Designing a nanobody against a head-tail adaptor protein

A tyrosine sits in a loop of the head-tail adaptor protein from Cloacibacillus, offering a broad ring and a polar tip. Nearby lie a histidine and a second loop that mixes oily and charged side chains. All structures and binding effects here come from computer models, not measurements.

Target: MNPGELRERITISRPKTSDDGIGGSVRTLEKLCDCWAKVTATRSRSGIISGRDLELRTHQVTIQLGKIEPENGDVITWRGKTLTVRAVRPDYAHAVCEMDCRMEA

Starting nanobody: EVQLVESGGGLVQAGGSLRLSCVASGITLGKGFHAWYRQPPGNERDWVATIHGGKTYYADSVKGRFTVSRDNAKNTLYLQMNSLEPEDTATYYCWDSLYNIWGQGTLVTVSS

Backbone model:
Amino acid sequence: MNPGELRERITISRPKTSDDGIGGSVRTLEKLCDCWAKVTATRSRSGIISGRDLELRTHQVTIQLGKIEPENGDVITWRGKTLTVRAVRPDYAHAVCEMDCRMEA
Amino acid sequence: EVQLVESGGGLVQAGGSLRLSCVASGITLGKGFHAWYRQPPGNERDWVATIHGGKTYYADSVKGRFTVSRDNAKNTLYLQMNSLEPEDTATYYCWDSLYNIWGQGTLVTVSS
Repeated sequence: MNPGELRERITISRPKTSDDGIGGSVRTLEKLCDCWAKVTATRSRSGIISGRDLELRTHQVTIQLGKIEPENGDVITWRGKTLTVRAVRPDYAHAVCEMDCRMEA
Repeated sequence: EVQLVESGGGLVQAGGSLRLSCVASGITLGKGFHAWYRQPPGNERDWVATIHGGKTYYADSVKGRFTVSRDNAKNTLYLQMNSLEPEDTATYYCWDSLYNIWGQGTLVTVSS
């Protein structure tokens, strides 16, 4: 992959669950990194049966691997939007990782 | 200043061996990705080998002949190159993923 293609700035965070000390649990987001990324909006046909053209809110995000490796369930903040990582495809040969992400409302 | 310095290149006959070194300064080689790339004359830079944690990865063209390793005490990345072929002639660069930096390169020439 060409390094010049990493033109977007993102934050990757990881959900953590811990005890609240009284029998419940607390979900928090631990920031993993701020990094450069390639972000491509993915559009697929939908609604053919219903007759509606629904744009799937999916994005392919590619980063350079470093201190952290992305995992399914990681949360990406990009241009004020929130994306959830649904699949990861690392390429350790080139130290990059592609992620299929779904935008959250 | 963060710097990677390659050494160990030179002229070698086909079938020979060389060991390249990449000494890091200003950073500690750690659990990040560290890699060797090579640029044959007149061509683009090609990936050769990567080490991350205890795992190593190799381009198909060098698998079985090259070995990447790291010596944390010397803060040095190595590339052991065996059974060299004329097609291995290139400038070899080391790379660090955490800082996205390259060394200046060391030339390896393999003669027939």

Numbering runs sequentially along each chain, not by an antibody scheme. Edits are always in the nanobody, and each design is compared with the current lead, initially the starting sequence.

What follows from changing phenylalanine 33 to leucine and tyrosine 57 to histidine? Phe33, in CDR1, rests against target Leu65, Tyr92 and Ala95; Tyr57, in CDR2, meets that same tyrosine.

Prediction: The pair is predicted to impair binding. No reliable pose emerges, so contacts cannot explain why.

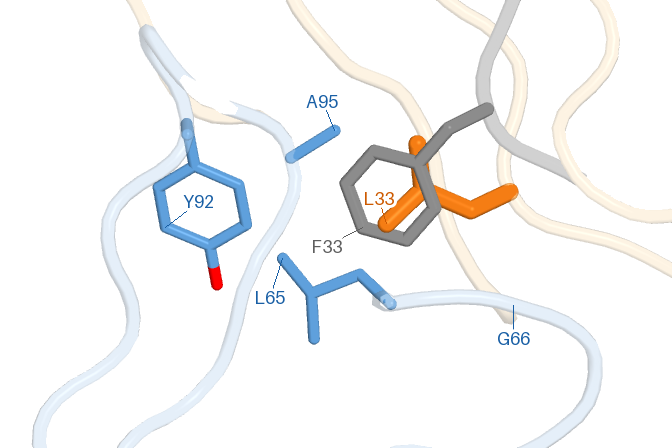
Phenylalanine 33 to leucine near target Leu65, Tyr92 and Ala95, with old side chains gray, new ones orange and target residues blue. Here and below, any dashes link polar atoms that lie close in one sampled model; the description keeps to bonds found in a majority of the models.

What about tyrosine 57 to histidine, serine 97 to proline and tyrosine 99 to asparagine? Tyr57 touches target Tyr92. In CDR3, Ser97's backbone hydrogen-bonds to target Gln64, while Tyr99 has no consistent partner.

Prediction: This design is predicted to impair binding. Its placement is uncertain, leaving the cause open.

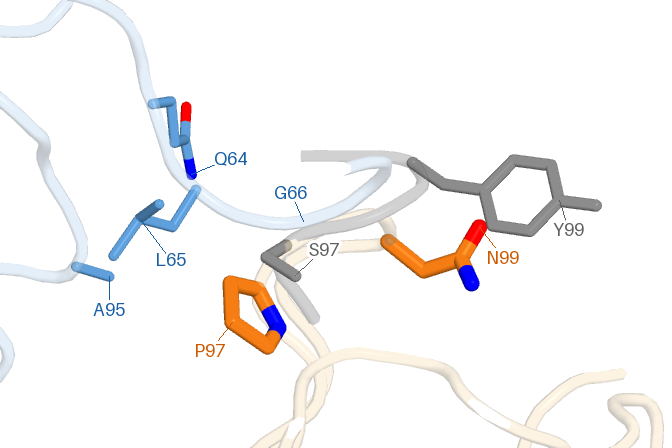
Serine 97 to proline and tyrosine 99 to asparagine, with target Gln64 and Ala95.

How does phenylalanine 33 to leucine fare with histidine 52 to leucine? Phe33 lies against target Leu65, Tyr92 and Ala95; His52, in CDR2, makes no lasting contact.

Prediction: These edits are predicted to impair binding, again without a dependable pose. Leu33, shared with the first design, is a suspect.

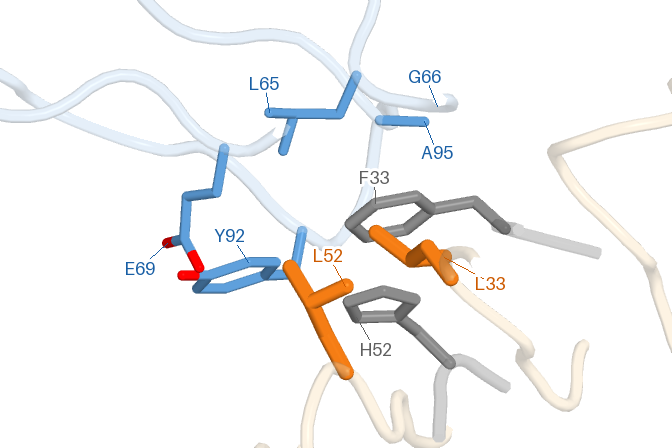
Phenylalanine 33 to leucine and histidine 52 to leucine, with target Leu65, Glu69 and Tyr92.

What if histidine 52 to leucine joins tyrosine 57 to histidine and serine 97 to proline? His52 has no regular partner, Tyr57 touches target Tyr92, and Ser97 bonds to target Gln64.

Prediction: The combination is predicted to improve binding greatly and becomes the current lead. Leu52 meets target Leu65 and Glu69, His57 stays against target Tyr92, and Pro97 keeps the backbone bond while reaching target Ala95. Phe33 gains a backbone-to-backbone hydrogen bond with target Gly66. Framework Tyr37 now bonds to the target's Ala93 backbone, while Trp47 and Thr50 switch from there to its Tyr92 backbone. Added nonpolar contact and a stiffer CDR3 may cooperate, but each edit has also appeared in a losing design, so none earns sole credit.

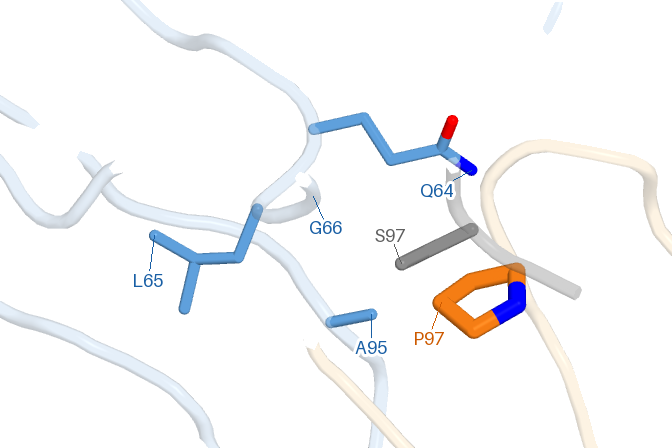
Serine 97 to proline, with target Gln64 and Ala95.

What comes of phenylalanine 33 to isoleucine, threonine 50 to arginine and leucine 98 to isoleucine? Phe33 spans both target loops, Thr50 in CDR2 holds target Tyr92, and Leu98 in CDR3 touches target Lys67.

Prediction: The set is predicted to impair binding severely. No credible pose results, though a long, charged arginine may fit poorly in threonine's place.

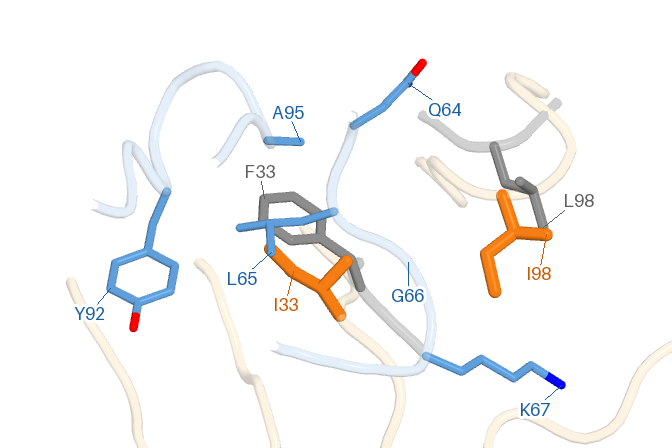
Phenylalanine 33 to isoleucine and leucine 98 to isoleucine, with target Leu65, Lys67 and Tyr92.

How about glycine 32 to valine and leucine 98 to proline? Gly32, in CDR1, grazes target Gly66; Leu98 leans on target Lys67.

Prediction: Together they are predicted to impair binding sharply. Val32 adds no contact, and Pro98 meets target Gly66 instead. His57 gains a hydrogen bond to target Tyr92, but Trp47 and Thr50 lose theirs to its backbone. Both edits restrict backbone shape, perhaps straining the fit.

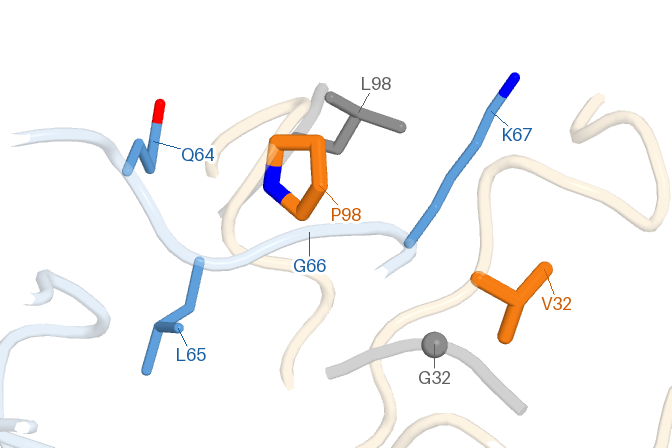
Glycine 32 to valine and leucine 98 to proline, with target Gly66 and Lys67.

What do tryptophan 95 to isoleucine and leucine 98 to arginine do? Trp95, in CDR3, covers target His94 and Ala95; Leu98 touches target Lys67.

Prediction: They are predicted to impair binding heavily. Neither new residue holds a contact, and the hydrogen bonds to target Tyr92 change as in the previous design. Isoleucine probably lacks tryptophan's reach, and arginine may be repelled by the lysine.

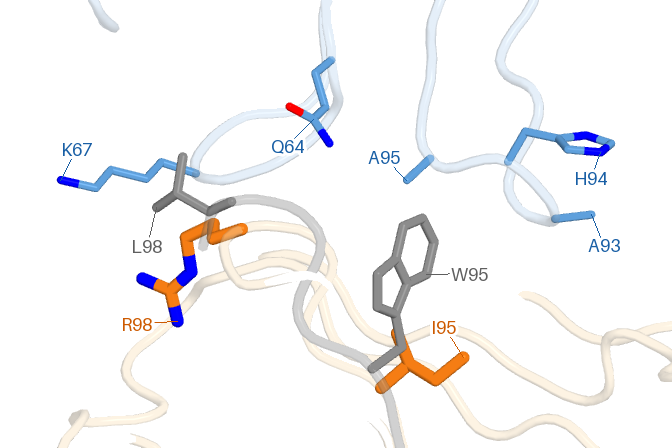
Tryptophan 95 to isoleucine and leucine 98 to arginine, with target Lys67, His94 and Ala95.

What happens with histidine 34 to isoleucine and glycine 53 to leucine? Neither His34 in CDR1 nor Gly53 in CDR2 consistently touches the target.

Prediction: This design is predicted to improve binding and becomes the current lead, keeping both edits. Leu53 settles against target Ile68 and Glu69, plausibly extending the nonpolar interface. Ile34 stays out of contact but could help indirectly.

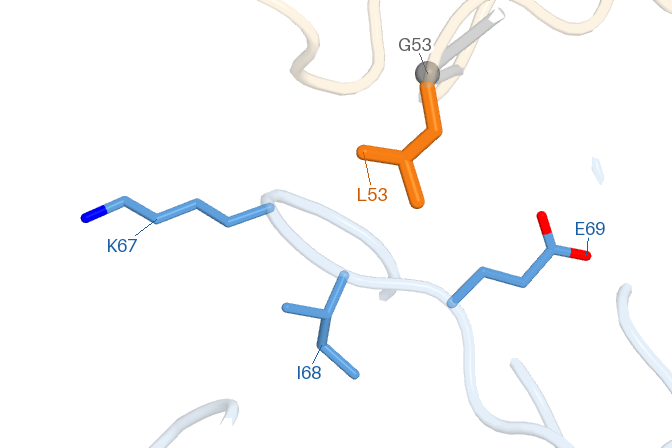
Glycine 53 to leucine, with target Ile68 and Glu69.

What about phenylalanine 33 to tyrosine and leucine 52 to asparagine? Phe33 bridges the target loops and bonds to target Gly66; Leu52 touches target Leu65 and Glu69.

Prediction: The pair is predicted to impair binding greatly. Tyr33 bonds to the target's Tyr92 backbone but loses Gly66, and Asn52 only skims the surface. Leu53 reaches target Lys67, while Trp47 and Pro97 lose hydrogen bonds. Extra polarity seems ill suited to the oily patch around target Leu65.

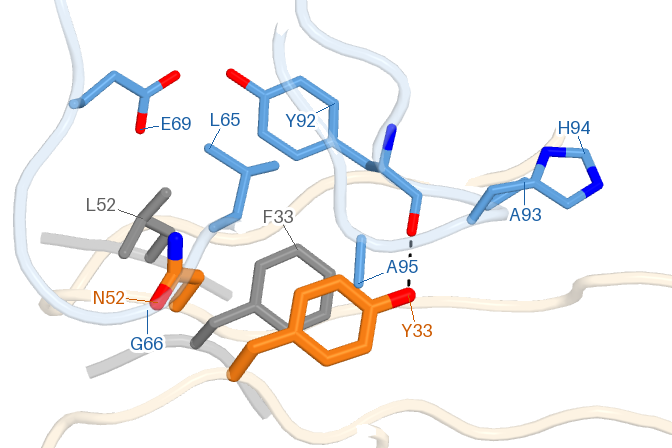
Phenylalanine 33 to tyrosine and leucine 52 to asparagine, with target Leu65, Glu69 and Tyr92.

How do phenylalanine 33 to valine and leucine 53 to aspartate fare? Phe33 touches both target loops; Leu53 rests on target Ile68 and Glu69.

Prediction: These edits are predicted to impair binding. Val33 retains target Leu65 and Gly66 but misses Tyr92 and Ala95. Asp53 loses contact, and Trp47 its hydrogen bond. Valine is probably too short, and aspartate may be repelled by the glutamate.

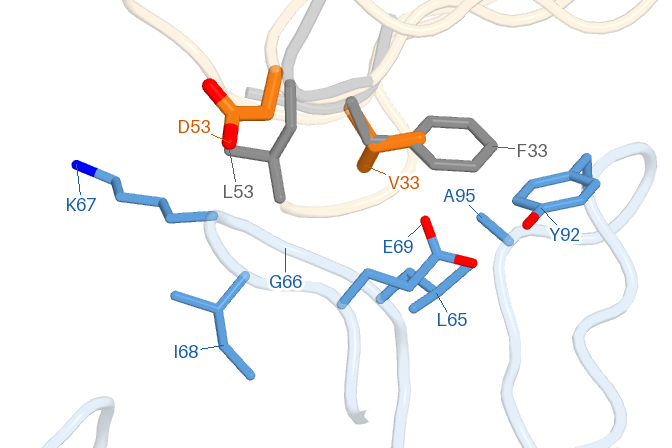
Phenylalanine 33 to valine and leucine 53 to aspartate, with target Leu65, Glu69 and Tyr92.

What if threonine 50 to serine accompanies tryptophan 95 to isoleucine and leucine 98 to arginine? Thr50 holds target Tyr92, Trp95 covers target His94 and Ala95, and Leu98 now only brushes target Gln64 and Lys67.

Prediction: The set is predicted to impair binding severely. Arg98 finds target Gly66, but Ile95 has no stable contact, and Ser50 and Trp47 no longer bond to target Tyr92. The smaller side chains likely leave gaps along that loop.

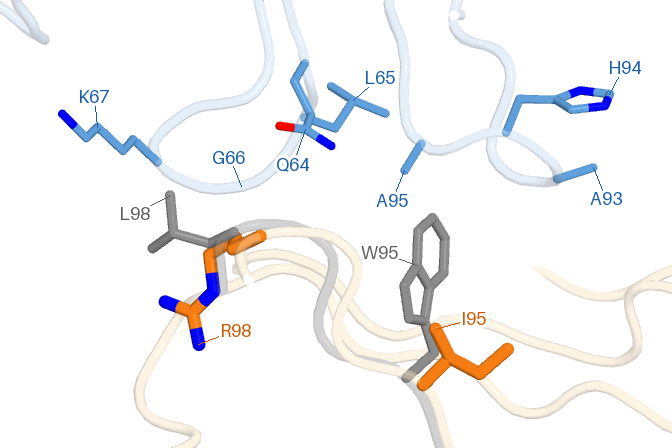
Tryptophan 95 to isoleucine and leucine 98 to arginine, with target Gly66, His94 and Ala95.

What follows from glycine 32 to alanine, threonine 50 to tryptophan and leucine 98 to tyrosine? Gly32 and Leu98 lightly touch the target around Gly66 and Lys67; Thr50 bonds to target Tyr92.

Prediction: This design is predicted to impair binding sharply. Every edit adds bulk, but without a trustworthy pose, crowding is only a guess.

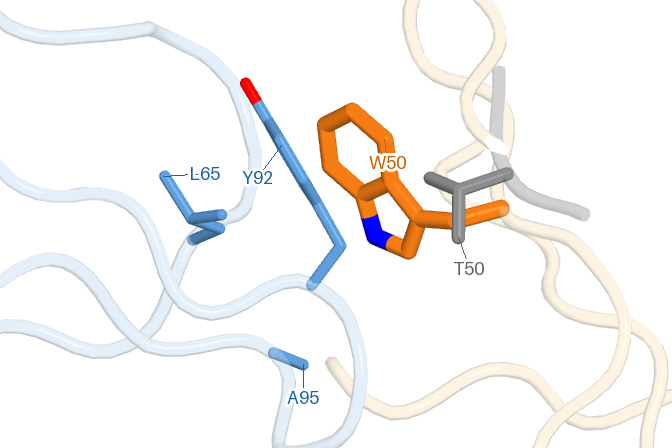
Threonine 50 to tryptophan, with target Leu65, Tyr92 and Ala95.

How about phenylalanine 33 to isoleucine and tryptophan 95 to leucine? Phe33 spans the target loops; Trp95 lies against target His94 and Ala95.

Prediction: The swaps are predicted to impair binding. Ile33 loses target Tyr92 and the bond to Gly66, and Leu95 has no firm contact. Trp47's hydrogen bond and Leu53's contact with target Glu69 also go. Oiliness alone apparently cannot replace these broad rings.

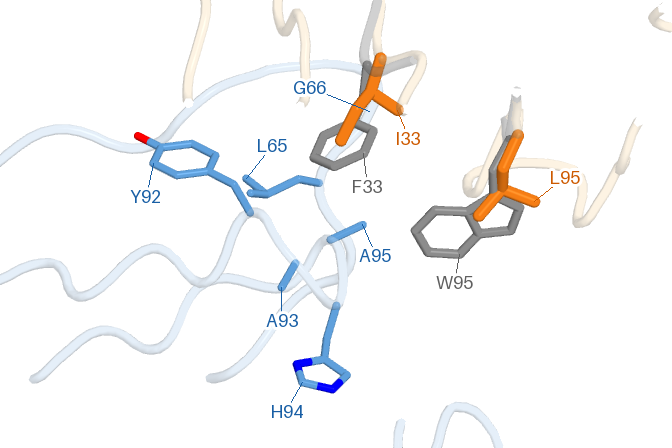
Phenylalanine 33 to isoleucine and tryptophan 95 to leucine, with target Tyr92, His94 and Ala95.

What comes of threonine 50 to tryptophan, leucine 53 to phenylalanine and histidine 57 to proline? Thr50 and His57 touch target Tyr92; Leu53 touches target Ile68 and Glu69.

Prediction: They are predicted to impair binding heavily. The nanobody shifts, with Trp50 against target Leu65, Tyr92 and Ala95, Pro57 still on that tyrosine and Phe53 out of contact. Phe33 moves to target Ile68 and Glu69, losing its backbone bond. The tryptophan seems to displace it.

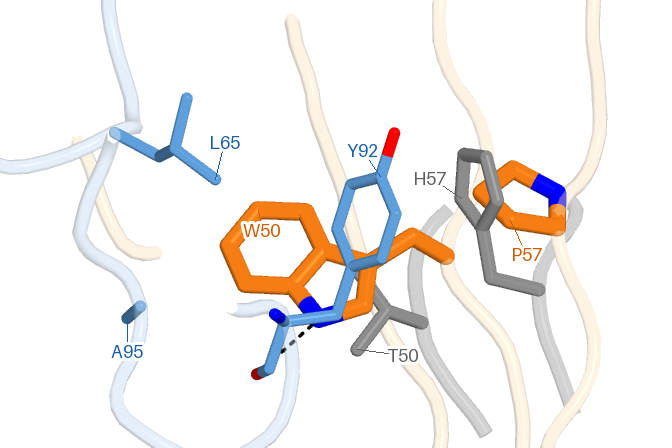
Threonine 50 to tryptophan and histidine 57 to proline, with target Leu65, Tyr92 and Ala95.

What do phenylalanine 33 to leucine, leucine 53 to glutamine and proline 97 to valine do? Phe33 bridges the target loops, Leu53 meets target Ile68 and Glu69, and Pro97 bonds to target Gln64 and touches Ala95.

Prediction: The combination is predicted to impair binding. Gln53 keeps target Ile68 and bonds to the Glu69 backbone, and His57 bonds to target Tyr92. However, Leu33 misses that tyrosine, and Val97, Trp47 and Thr50 lose hydrogen bonds, which probably outweighs the gains.

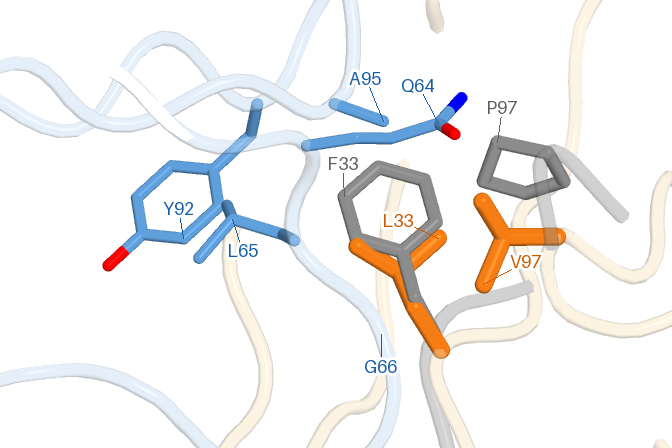
Phenylalanine 33 to leucine and proline 97 to valine, with target Gln64, Leu65 and Tyr92.

What happens with glycine 32 to methionine, proline 97 to methionine and leucine 98 to valine? Gly32 grazes target Gly66, Pro97 holds target Gln64 and Ala95, and Leu98 brushes target Gln64 and Lys67.

Prediction: These edits are predicted to impair binding greatly. No convincing pose forms, so the contacts offer no explanation.

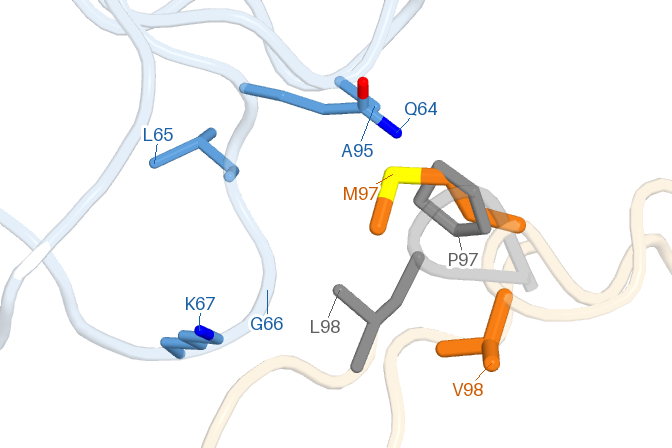
Proline 97 to methionine and leucine 98 to valine, with target Gln64, Lys67 and Ala95.

How do glycine 32 to serine, histidine 57 to valine and tryptophan 95 to isoleucine fare? Gly32 skims target Gly66, His57 touches target Tyr92, and Trp95 covers target His94 and Ala95.

Prediction: The set is predicted to impair binding severely. The pose is unresolved, though the result echoes earlier losses involving Gly32 or Trp95.

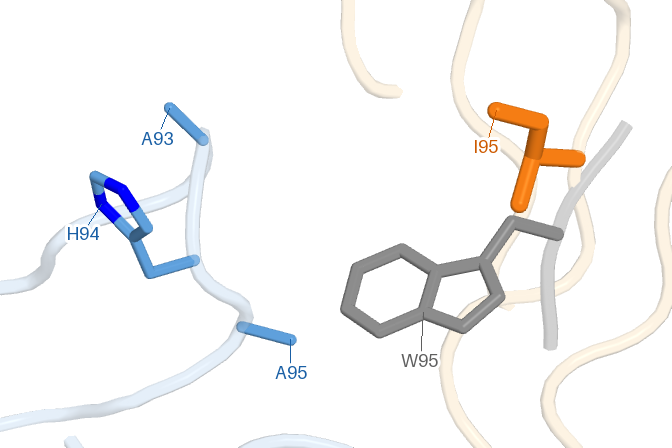
Tryptophan 95 to isoleucine, with target His94 and Ala95.

The best design is the eighth, carrying Ile34, Leu52, Leu53, His57 and Pro97. It is predicted to bind far better than the start, with moderate confidence in its interface.

Final nanobody: EVQLVESGGGLVQAGGSLRLSCVASGITLGKGFIAWYRQPPGNERDWVATILLGKTHYADSVKGRFTVSRDNAKNTLYLQMNSLEPEDTATYYCWDPLYNIWGQGTLVTVSS

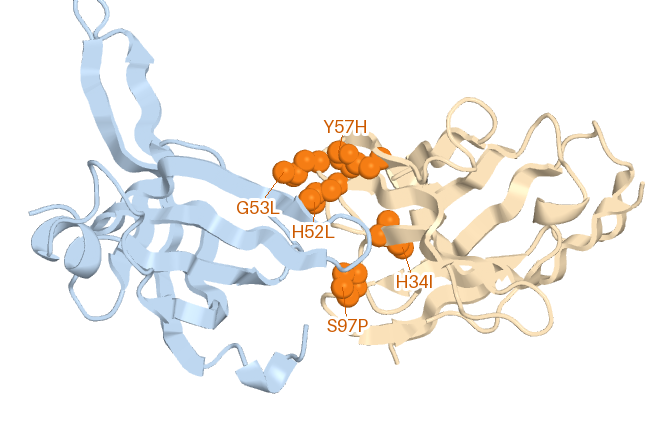
The final complex, with the target pale blue, the nanobody pale orange and changed side chains as orange spheres.

The predictions favor a binder that grips both target loops. Phenylalanine at 33 bridges target Leu65 and Tyr92, and tryptophan at 95 covers target His94 and Ala95. Leucines at 52 and 53 supply nonpolar contact along target Leu65, Ile68 and Glu69. Histidine at 57 rests on target Tyr92, and proline at 97 keeps a backbone bond to target Gln64. Tyr37, Trp47 and the compact Thr50 hydrogen-bond to the target backbone at Tyr92 and Ala93.

Although edits always came in groups, the predictions argue against shrinking the rings at 33 or 95, adding a hydroxyl at 33, putting bulk at 50, or placing polar or charged side chains at 52 and 53. They also favor leaving Gly32 and Leu98 alone, light as their contacts are.